Replacements in a nanobody modelled against the Rut operon repressor

The target, the Rut operon repressor, has the sequence: MADDRRPRSNSRNRILDAAAEIVAEIGAGKMTLEAVAERAGLSKGGLLYNFPSKDALLQAMVERMVEDGVAQRNALRPTLTDRPNLEARCIIASDLASCGSHSKDVASGLLAAMSENPRLLDPVREVVAEEWAMLQASDCPDVSNIAWLAVQGLLTLDMFAISPLETEDRNRVIAALHTLLDHRTLPLAPGR

The starting nanobody, numbered sequentially rather than by an antibody scheme, is: QVQLQESGGGLVEAGGSLRLSCLGSGLVSRILAYGWFRQAPGKEREFVASITRSSGITNYADSVKGRFTISRDNAKNTVYLQMSSLKPEDTAVYYCAGATRKPVSVWGQGTQVTVSS

Predicted structure:
């Protein structure tokens, strides 16, 4: 008996991995279920059992991307527990870790699809709302909010390939944000 | 309701290799990422490596990059840390941790790794 021991739950992740590769290579607009099934080593029927449409597959890709970010954020937390504004540090560390990786290429490949189908953003809206609540529970929400928004700005500029920052500029900004996060009160803020 | 148990620690000479294992039991599906941490006597616990359960995305501390490899076998609910080119400064108690959706980690009991010079 030739025993091909592939767990059944493994098919979903195989499909998502194949889709991520295709999206990173040619973008979500040119992705087809046929191409994904072929890359995953599955029949189209096997793919459709897991994802009945391209939209369902794209939705699951965004959901997994969000879950990976939460997983990374929470995995880093124990090393940051003694630092001020822990919540912001965890979120930022996770966001920055994703920036120079395969995850960034997948995210960039999904940009047009997310613009054309706002429902793809629902998992992102949920996690962003959760992270916002975490920032409000930090030692200094004003400092945490500023640092977090600055990182979102860096990521957005990179995602649209419109950033004017060289590596040294980017590193200086990140270092400044870590220094800002050392404050338990907003330093000398007028009118706040 | 999730439990983690490390194994594979021991005494090894500098330059040697060791493979740590971490077995999950209970509601392991709630774990989104596994991590390895270590704590040397008199020092703070430090991050070593992590791997996301779903995508297998890895992250390593700079001090272990290129020497340690984290992997997981979701079918066996097991996470591994393959350690090579070991140095005396790698001596520590190594802990397996599980990150869930909530910002509270599940911890194992730890396994001692001692690297002799």
């Amino acid at each position: 008996m030739a025993d091909d021991r592939r767990p059944r739950s493994n098919s979903r992740n195989r499909i998502l991995d194949a889709a991520a590769e295709i999206v990173a290579e040619i973008g979500a607009g040119k992705m087809t279920l046929e191409a994904v099934a072929e890359r995953a080593g599955l029949s189209k029927g096997g793919l459709l059992y897991n994802f009945p449409s391209k939209d369902a597959l794209l939705q699951a890709m965004v959901e997994r991307m969000v879950e990976d970010g939460v997983a990374q954020r929470n995995a880093l937390r124990p090393t940051l527990t003694d630092r001020p504004n822990l919540e912001a540090r965890c979120i930022i560390a996770s966001d920055l870790a994703s920036c120079g990786s395969h995850s960034k290429d997948v995210a960039s490949g999904l940009l047009a699809a997310m613009s054309e189908n706002p429902r793809l953003l629902d998992p992102v809206r949920e996690v962003v709302a959760e992270e916002w609540a975490m920032l409000q529970a930090s030692d200094c929400p004003d400092v945490s909010n500023i640092a977090w928004l600055a990182v979102q700005g860096l990521l957005t500029l990179d995602m649209f390939a419109i950033s004017p920052l060289e590596t040294e500029d980017r590193n200086r900004v990140i270092a400044a944000l870590h220094t800002l996060l050392d404050h338990r009160t907003l330093p000398l803020a007028p009118g706040r | 309701q999730v439990q983690l148990q490390e194994s594979g620690g021991g005494l090894v000479e500098a330059g040697g290799s060791l493979r740590l294992s971490c077995l999950g039991s209970g509601l392991v599906s709630r774990i989104l990422a596994y991590g390895w941490f270590r704590q040397a006597p008199g020092k703070e616990r430090e991050f070593v490596a992590s791997i996301t359960r779903s995508s297998g995305i890895t992250n390593y501390a700079d001090s272990v990059k290129g020497r340690f490899t984290i992997s997981r076998d979701n079918a066996k609910n097991t996470v591994y840390l393959q350690m090579s080119s070991l140095k005396p400064e790698d001596t520590a108690v190594y802990y397996c941790a599980g990150a869930t959706r909530k910002p509270v980690s599940v911890w194992g009991q730890g396994t001692q790794v001692t690297v002799s010079s």

All structures and binding outcomes here are computed predictions, and none has been measured.

Trial 1 makes K102R/V104I in CDR3, and relative to the starting design the variant is predicted to bind far worse. Arg102, like the lysine before it, only grazes target Asn74. Ile104 reaches target Pro78, which valine did not, but framework Trp107 loses its own contact with that proline. The trade may be unfavorable, although the two replacements cannot be judged separately. The starting design remains the working design.

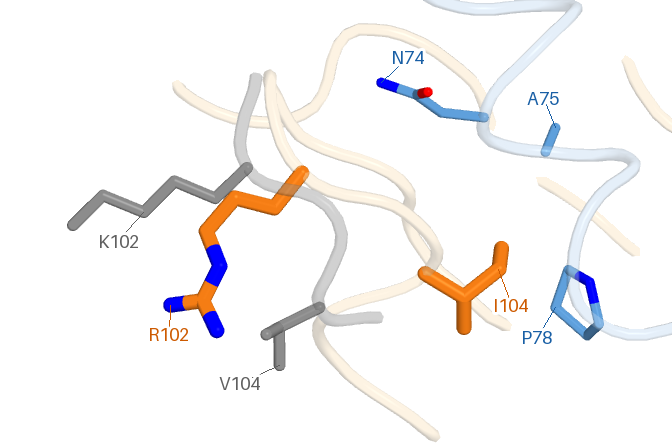
K102R/V104I near target Asn74, Ala75 and Pro78, with the old binder laid onto the new pose, old side chains gray, new ones orange and target residues blue. Here and below, any dashes link polar atoms that lie close in one sampled model; the text counts only contacts that most of the models share.

Trial 2 makes A33S in CDR1, and the predicted outcome against the working design is a large loss. Binder Ala33 rests on target Ala71, whereas the serine variant has no reliable pose. A hydroxyl is probably costly to bury in this close contact between methyl groups. Alanine stays.

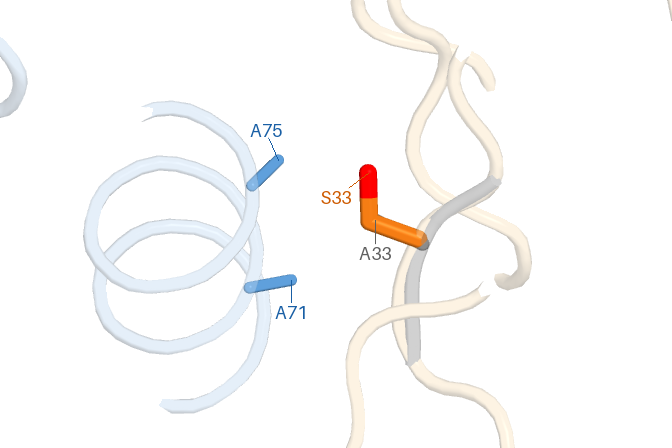
A33S with target Ala71 and Ala75.

In trial 3, as a result of T52F/I57E in CDR2, predicted affinity falls sharply. Binder Thr52 lies at the edge of contact with target Asp68, Ala71 and Gln72, and Ile57 packs against Asp68. The variant cannot be placed with confidence. A phenyl ring may crowd the helix, and glutamate may be repelled by the aspartate. Neither replacement is kept.

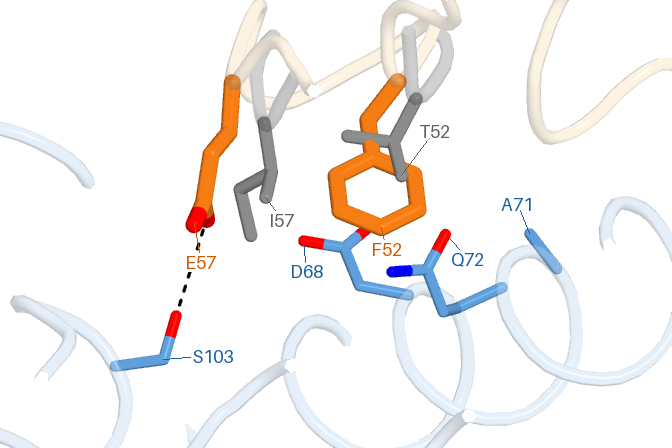
T52F/I57E with target Asp68, Ala71, Gln72 and Ser103.

Trial 4 makes L32I/T52A, which relative to the working design is expected to bind far worse. Leu32 in CDR1 covers target Glu67 and Ala71, beside the stretch that binder Thr52 skims, and the variant yields no dependable complex. Isoleucine branches closer to the backbone and alanine lacks threonine's hydroxyl, so either could spoil the fit. Both are discarded.

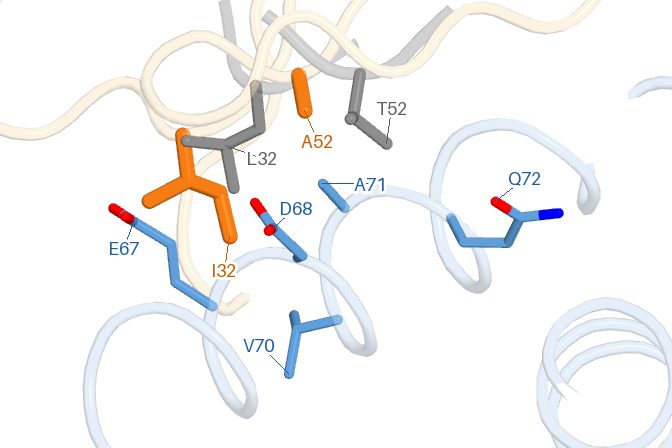
L32I/T52A with target Glu67, Asp68, Val70, Ala71 and Gln72.

For T52K/R101P in trial 5, the computed outcome against the working design is a large loss. Arg101 in CDR3 packs on target Val70, forms a salt bridge with Glu130 and hydrogen bonds to Asn74 through its backbone. Proline removes the charge and constrains the loop, while lysine puts a much longer side chain at binder position 52. The pose becomes uncertain, leaving their shares of the loss unknown, and the pair is dropped.

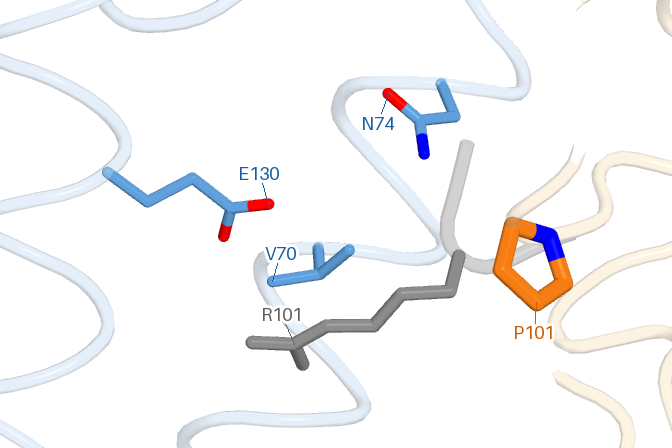
R101P near target Val70, Asn74 and Glu130, with the variant laid onto the earlier design's pose.

In trial 6, V28T in CDR1 leaves predicted affinity about the same. Neither valine nor the similarly shaped threonine makes a lasting contact with the target, which may explain the tolerance. Binder Thr52 now packs on target Asp68, without evident benefit. The working design is unchanged.

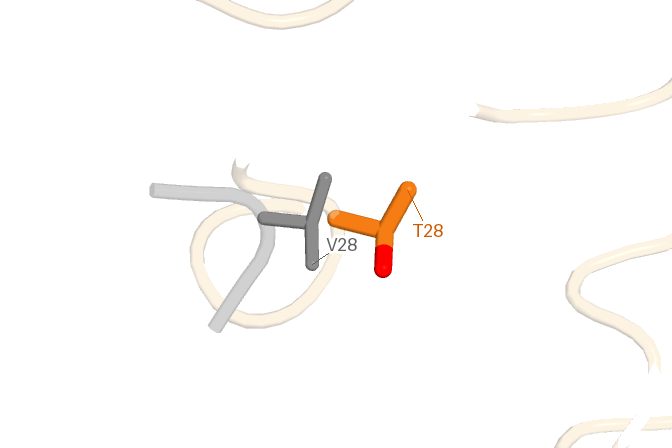
V28T, with no target residue near enough to be drawn.

Trial 7 makes S54F in CDR2, and the variant is predicted to bind far worse than the working design. Binder Ser54 hydrogen bonds to target Asn13 and lies against Arg64. Phenylalanine gives no trustworthy pose, plausibly because its ring is too bulky for this polar site. It is not adopted.

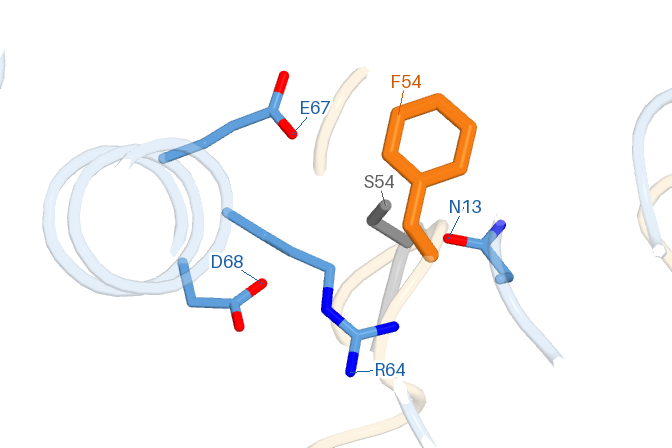
S54F near target Asn13, Arg64, Glu67 and Asp68, with the variant laid onto the earlier design's pose.

For T100N in trial 8, the modelled outcome is a large loss against the working design. Thr100 in CDR3 hydrogen bonds to target Asn74 through its backbone, which asparagine could also do, yet the variant has no well-defined pose. The contacts do not explain this, though threonine's branched side chain may help shape the loop. Threonine stays.

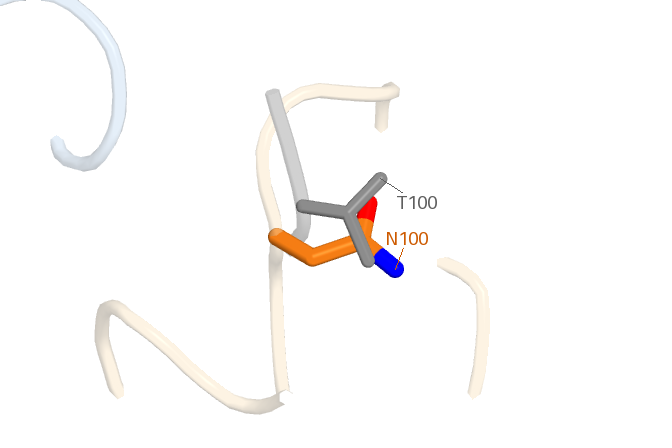
T100N, with no target residue within drawing range.

In trial 9, S50R/K102Y lowers predicted affinity greatly. Ser50 in CDR2 only brushes target Ala75, and Lys102 in CDR3 is just as marginal at target Asn74. The variant cannot be positioned reliably. Burying arginine's charge near an alanine could be costly, but the tyrosine may equally be responsible. Neither is carried forward.

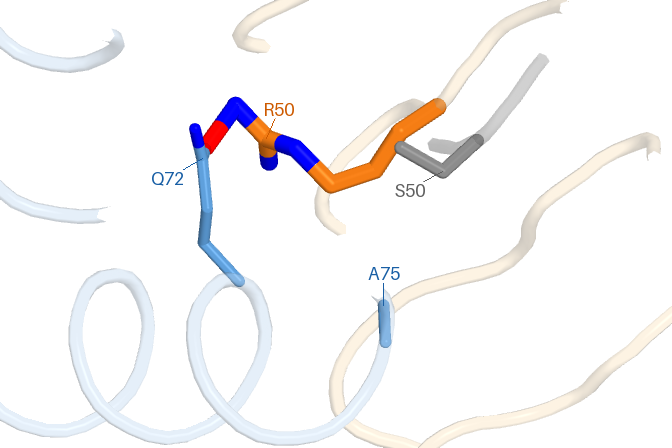
S50R with target Gln72 and Ala75.

Trial 10 makes S50N/R101N, which relative to the working design is expected to bind far worse. Binder Asn50 approaches target Gln72, Ala75 and Leu76 without engaging them firmly. Asn101 keeps only faint contact with target Val70 and Asn74, giving up arginine's packing, backbone hydrogen bond and salt bridge to Glu130. Those losses are a plausible cause, though neither replacement is isolated. The pair is rejected.

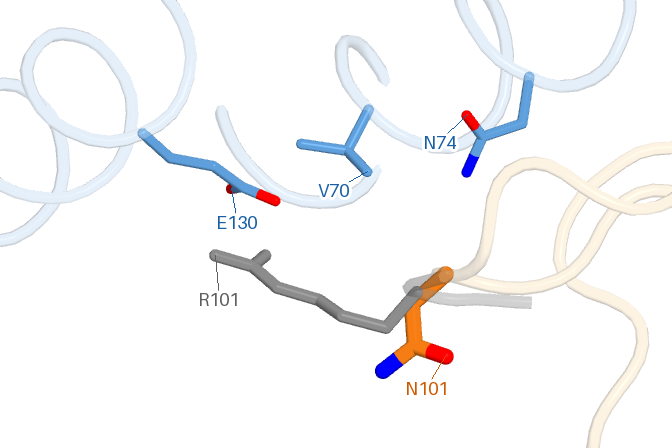
R101N with target Val70, Asn74 and Glu130.

For S55Q in trial 11, the predicted outcome against the working design is a large loss. Ser55 in CDR2 hydrogen bonds to both target Arg64 and Asp68, and the glutamine variant has no convincing pose. A short hydroxyl side chain can both donate and accept at close range, whereas the longer amide probably overshoots these partners. Serine is retained.

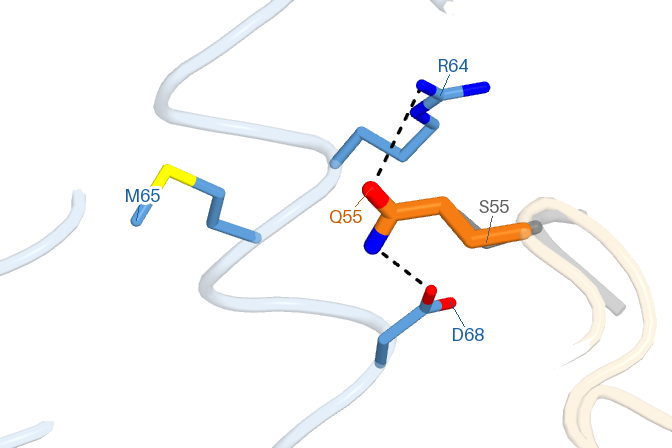
S55Q with target Arg64, Met65 and Asp68.

In trial 12, as a result of V28T/S54G, predicted affinity rises. Binder Thr28 still has no steady contact. Gly54 gives up serine's bond to target Asn13 but forms a backbone hydrogen bond with Arg64. Its neighbors also gain: Thr52 hydrogen bonds to target Asp68 and packs on Ala71, and Arg53 forms a salt bridge with target Glu67. Since V28T alone was neutral, glycine is the likely source, perhaps by letting CDR2 settle closer to the helix. This variant becomes the working design.

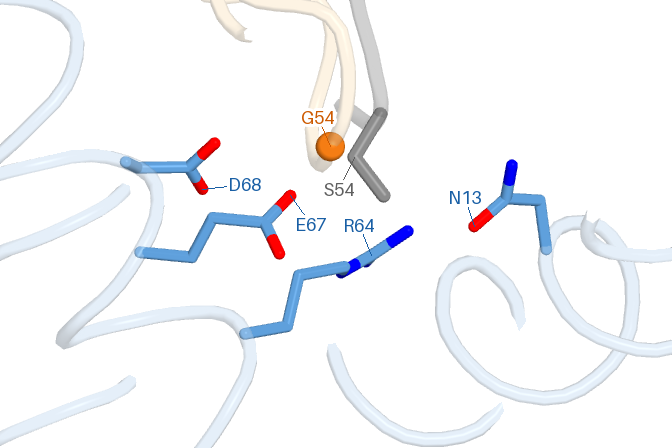
S54G with target Asn13, Arg64, Glu67 and Asp68.

Trial 13 makes G54L, which is predicted to bind far worse than the new working design. In place of glycine's backbone bond, leucine makes only glancing contact with target Asn13, Arg64 and Glu67. Binder Thr52 and the Ser55 backbone lose their hydrogen bonds to Asp68, and the salt bridge from Arg53 to Glu67 disappears. Together with S54F, this suggests that bulk here displaces the loop. Glycine stays.

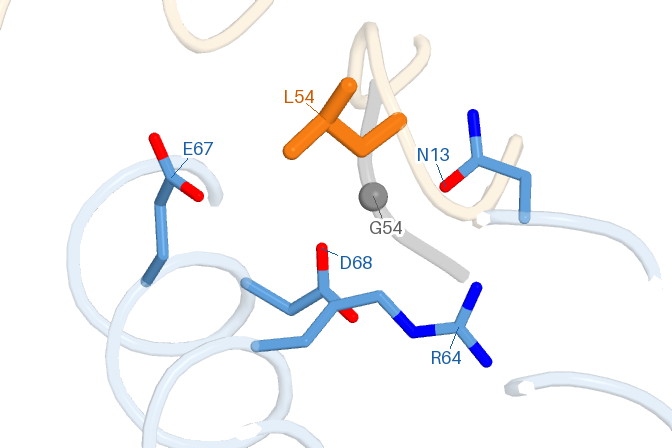
G54L with target Asn13, Arg64, Glu67 and Asp68.

For L27Y in trial 14, the computed outcome against the working design is essentially a wash. Neither leucine nor tyrosine at this CDR1 position holds a contact with the target, so the ring apparently adds nothing to the interface. Leucine is kept.

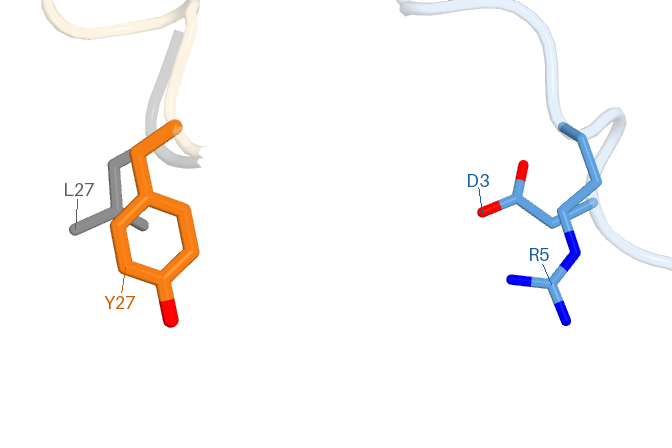
L27Y with target Asp3 and Arg5.

In trial 15, R101G causes a steep drop in predicted affinity. In the working design, binder Arg101 supplies the salt bridge to target Glu130 and a backbone bond to Asn74; with glycine, the pose is unresolved. This single replacement shows that the position matters by itself, probably through its charge and reach, although glycine may also loosen CDR3. Arginine remains.

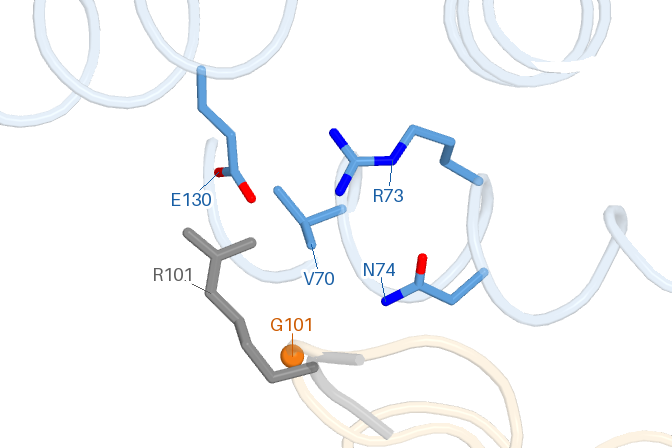
R101G with target Val70, Arg73, Asn74 and Glu130.

Trial 16 makes S105T in CDR3, and relative to the working design it is expected to bind better. Serine hardly reaches target Pro78, whereas threonine packs against it. The added methyl group probably fills a small gap beside the nonpolar proline ring. Thr105 joins the working design.

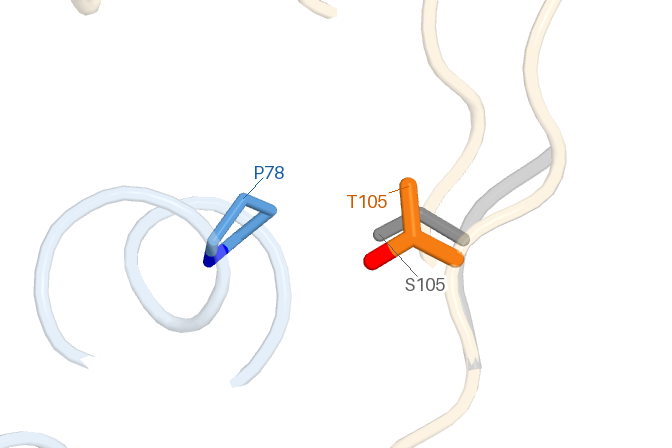
S105T with target Pro78.

For S50Y in trial 17, the predicted outcome against the working design is a gain. Where binder Ser50 only skimmed target Ala75, tyrosine packs on Gln72, Ala75 and Leu76 and hydrogen bonds to Gln72. Binder Pro103 also gains a backbone bond to target Arg77. A broad, uncharged ring with a polar tip seems to suit this mixed surface, which the shorter asparagine of trial 10 only grazed. Tyr50 is carried forward.

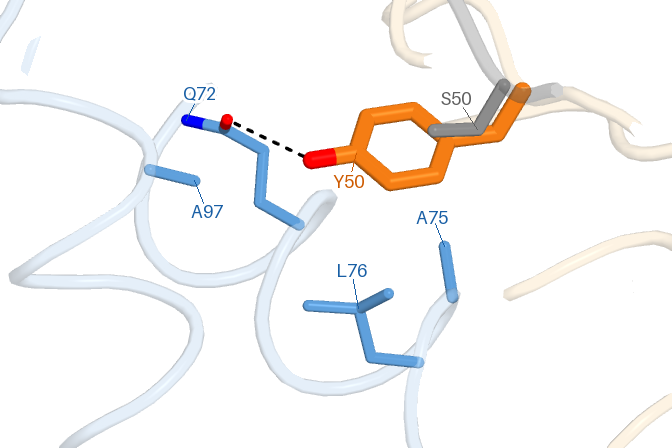
S50Y with target Gln72, Ala75, Leu76 and Ala97.

In trial 18, with K102G, predicted affinity is neither clearly gained nor lost. Binder Lys102 has only slight contact with target Asn74, and glycine forms a backbone hydrogen bond to it. Added loop flexibility may offset that bond, but the contacts do not settle the matter. Lysine stays.

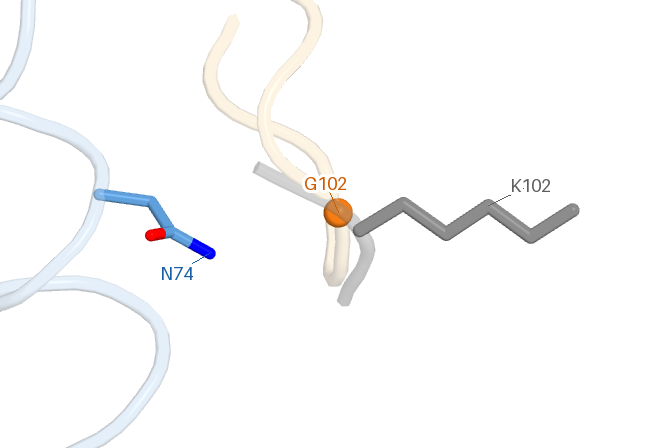
K102G with target Asn74.

The best design is that of trial 17, carrying V28T/S50Y/S54G/S105T. Its interface is modelled with confidence, and it is predicted to bind far better than the starting nanobody.

Its sequence is: QVQLQESGGGLVEAGGSLRLSCLGSGLTSRILAYGWFRQAPGKEREFVAYITRGSGITNYADSVKGRFTISRDNAKNTVYLQMSSLKPEDTAVYYCAGATRKPVTVWGQGTQVTVSS

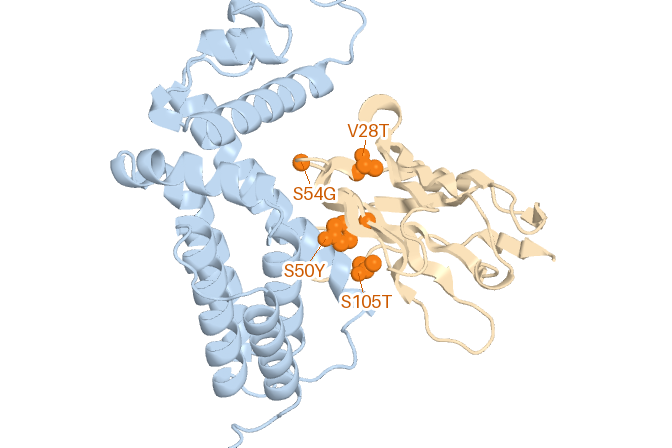
The final complex, with the target pale blue, the binder pale orange and side chains that differ from the start shown as orange spheres.

The predictions favor a binder that follows the target's helical surface from Arg64 to Thr79. At the charged end, they favor a compact CDR2, with glycine at position 54, Ser55 bonding to target Arg64 and Asp68, Thr52 bonding to Asp68, and Arg53 pairing with Glu67. In the middle, nonpolar Leu32 and Ala33 cover target Ala71, Ile57 lies on Asp68 and Gln72, and aromatic Tyr50 spans Gln72, Ala75 and Leu76. CDR3 holds target Asn74 through the backbones of Thr100 and Arg101, with the long, positive arginine also reaching Glu130. At the far end, target Pro78 and Thr79 take nonpolar packing from Thr105 and framework Phe37, Phe47 and Trp107.

The predictions disfavor bulk at binder position 54, a hydroxyl at 33, the amides tried at 55 and 100, and removal of Arg101. Replacements of Leu32, Thr52, Ile57 and Val104 fare poorly too, but appear only in pairs, so that evidence is weaker. Positions 27 and 28 tolerate the replacements tried, and position 102 accepts glycine, all without predicted benefit on their own.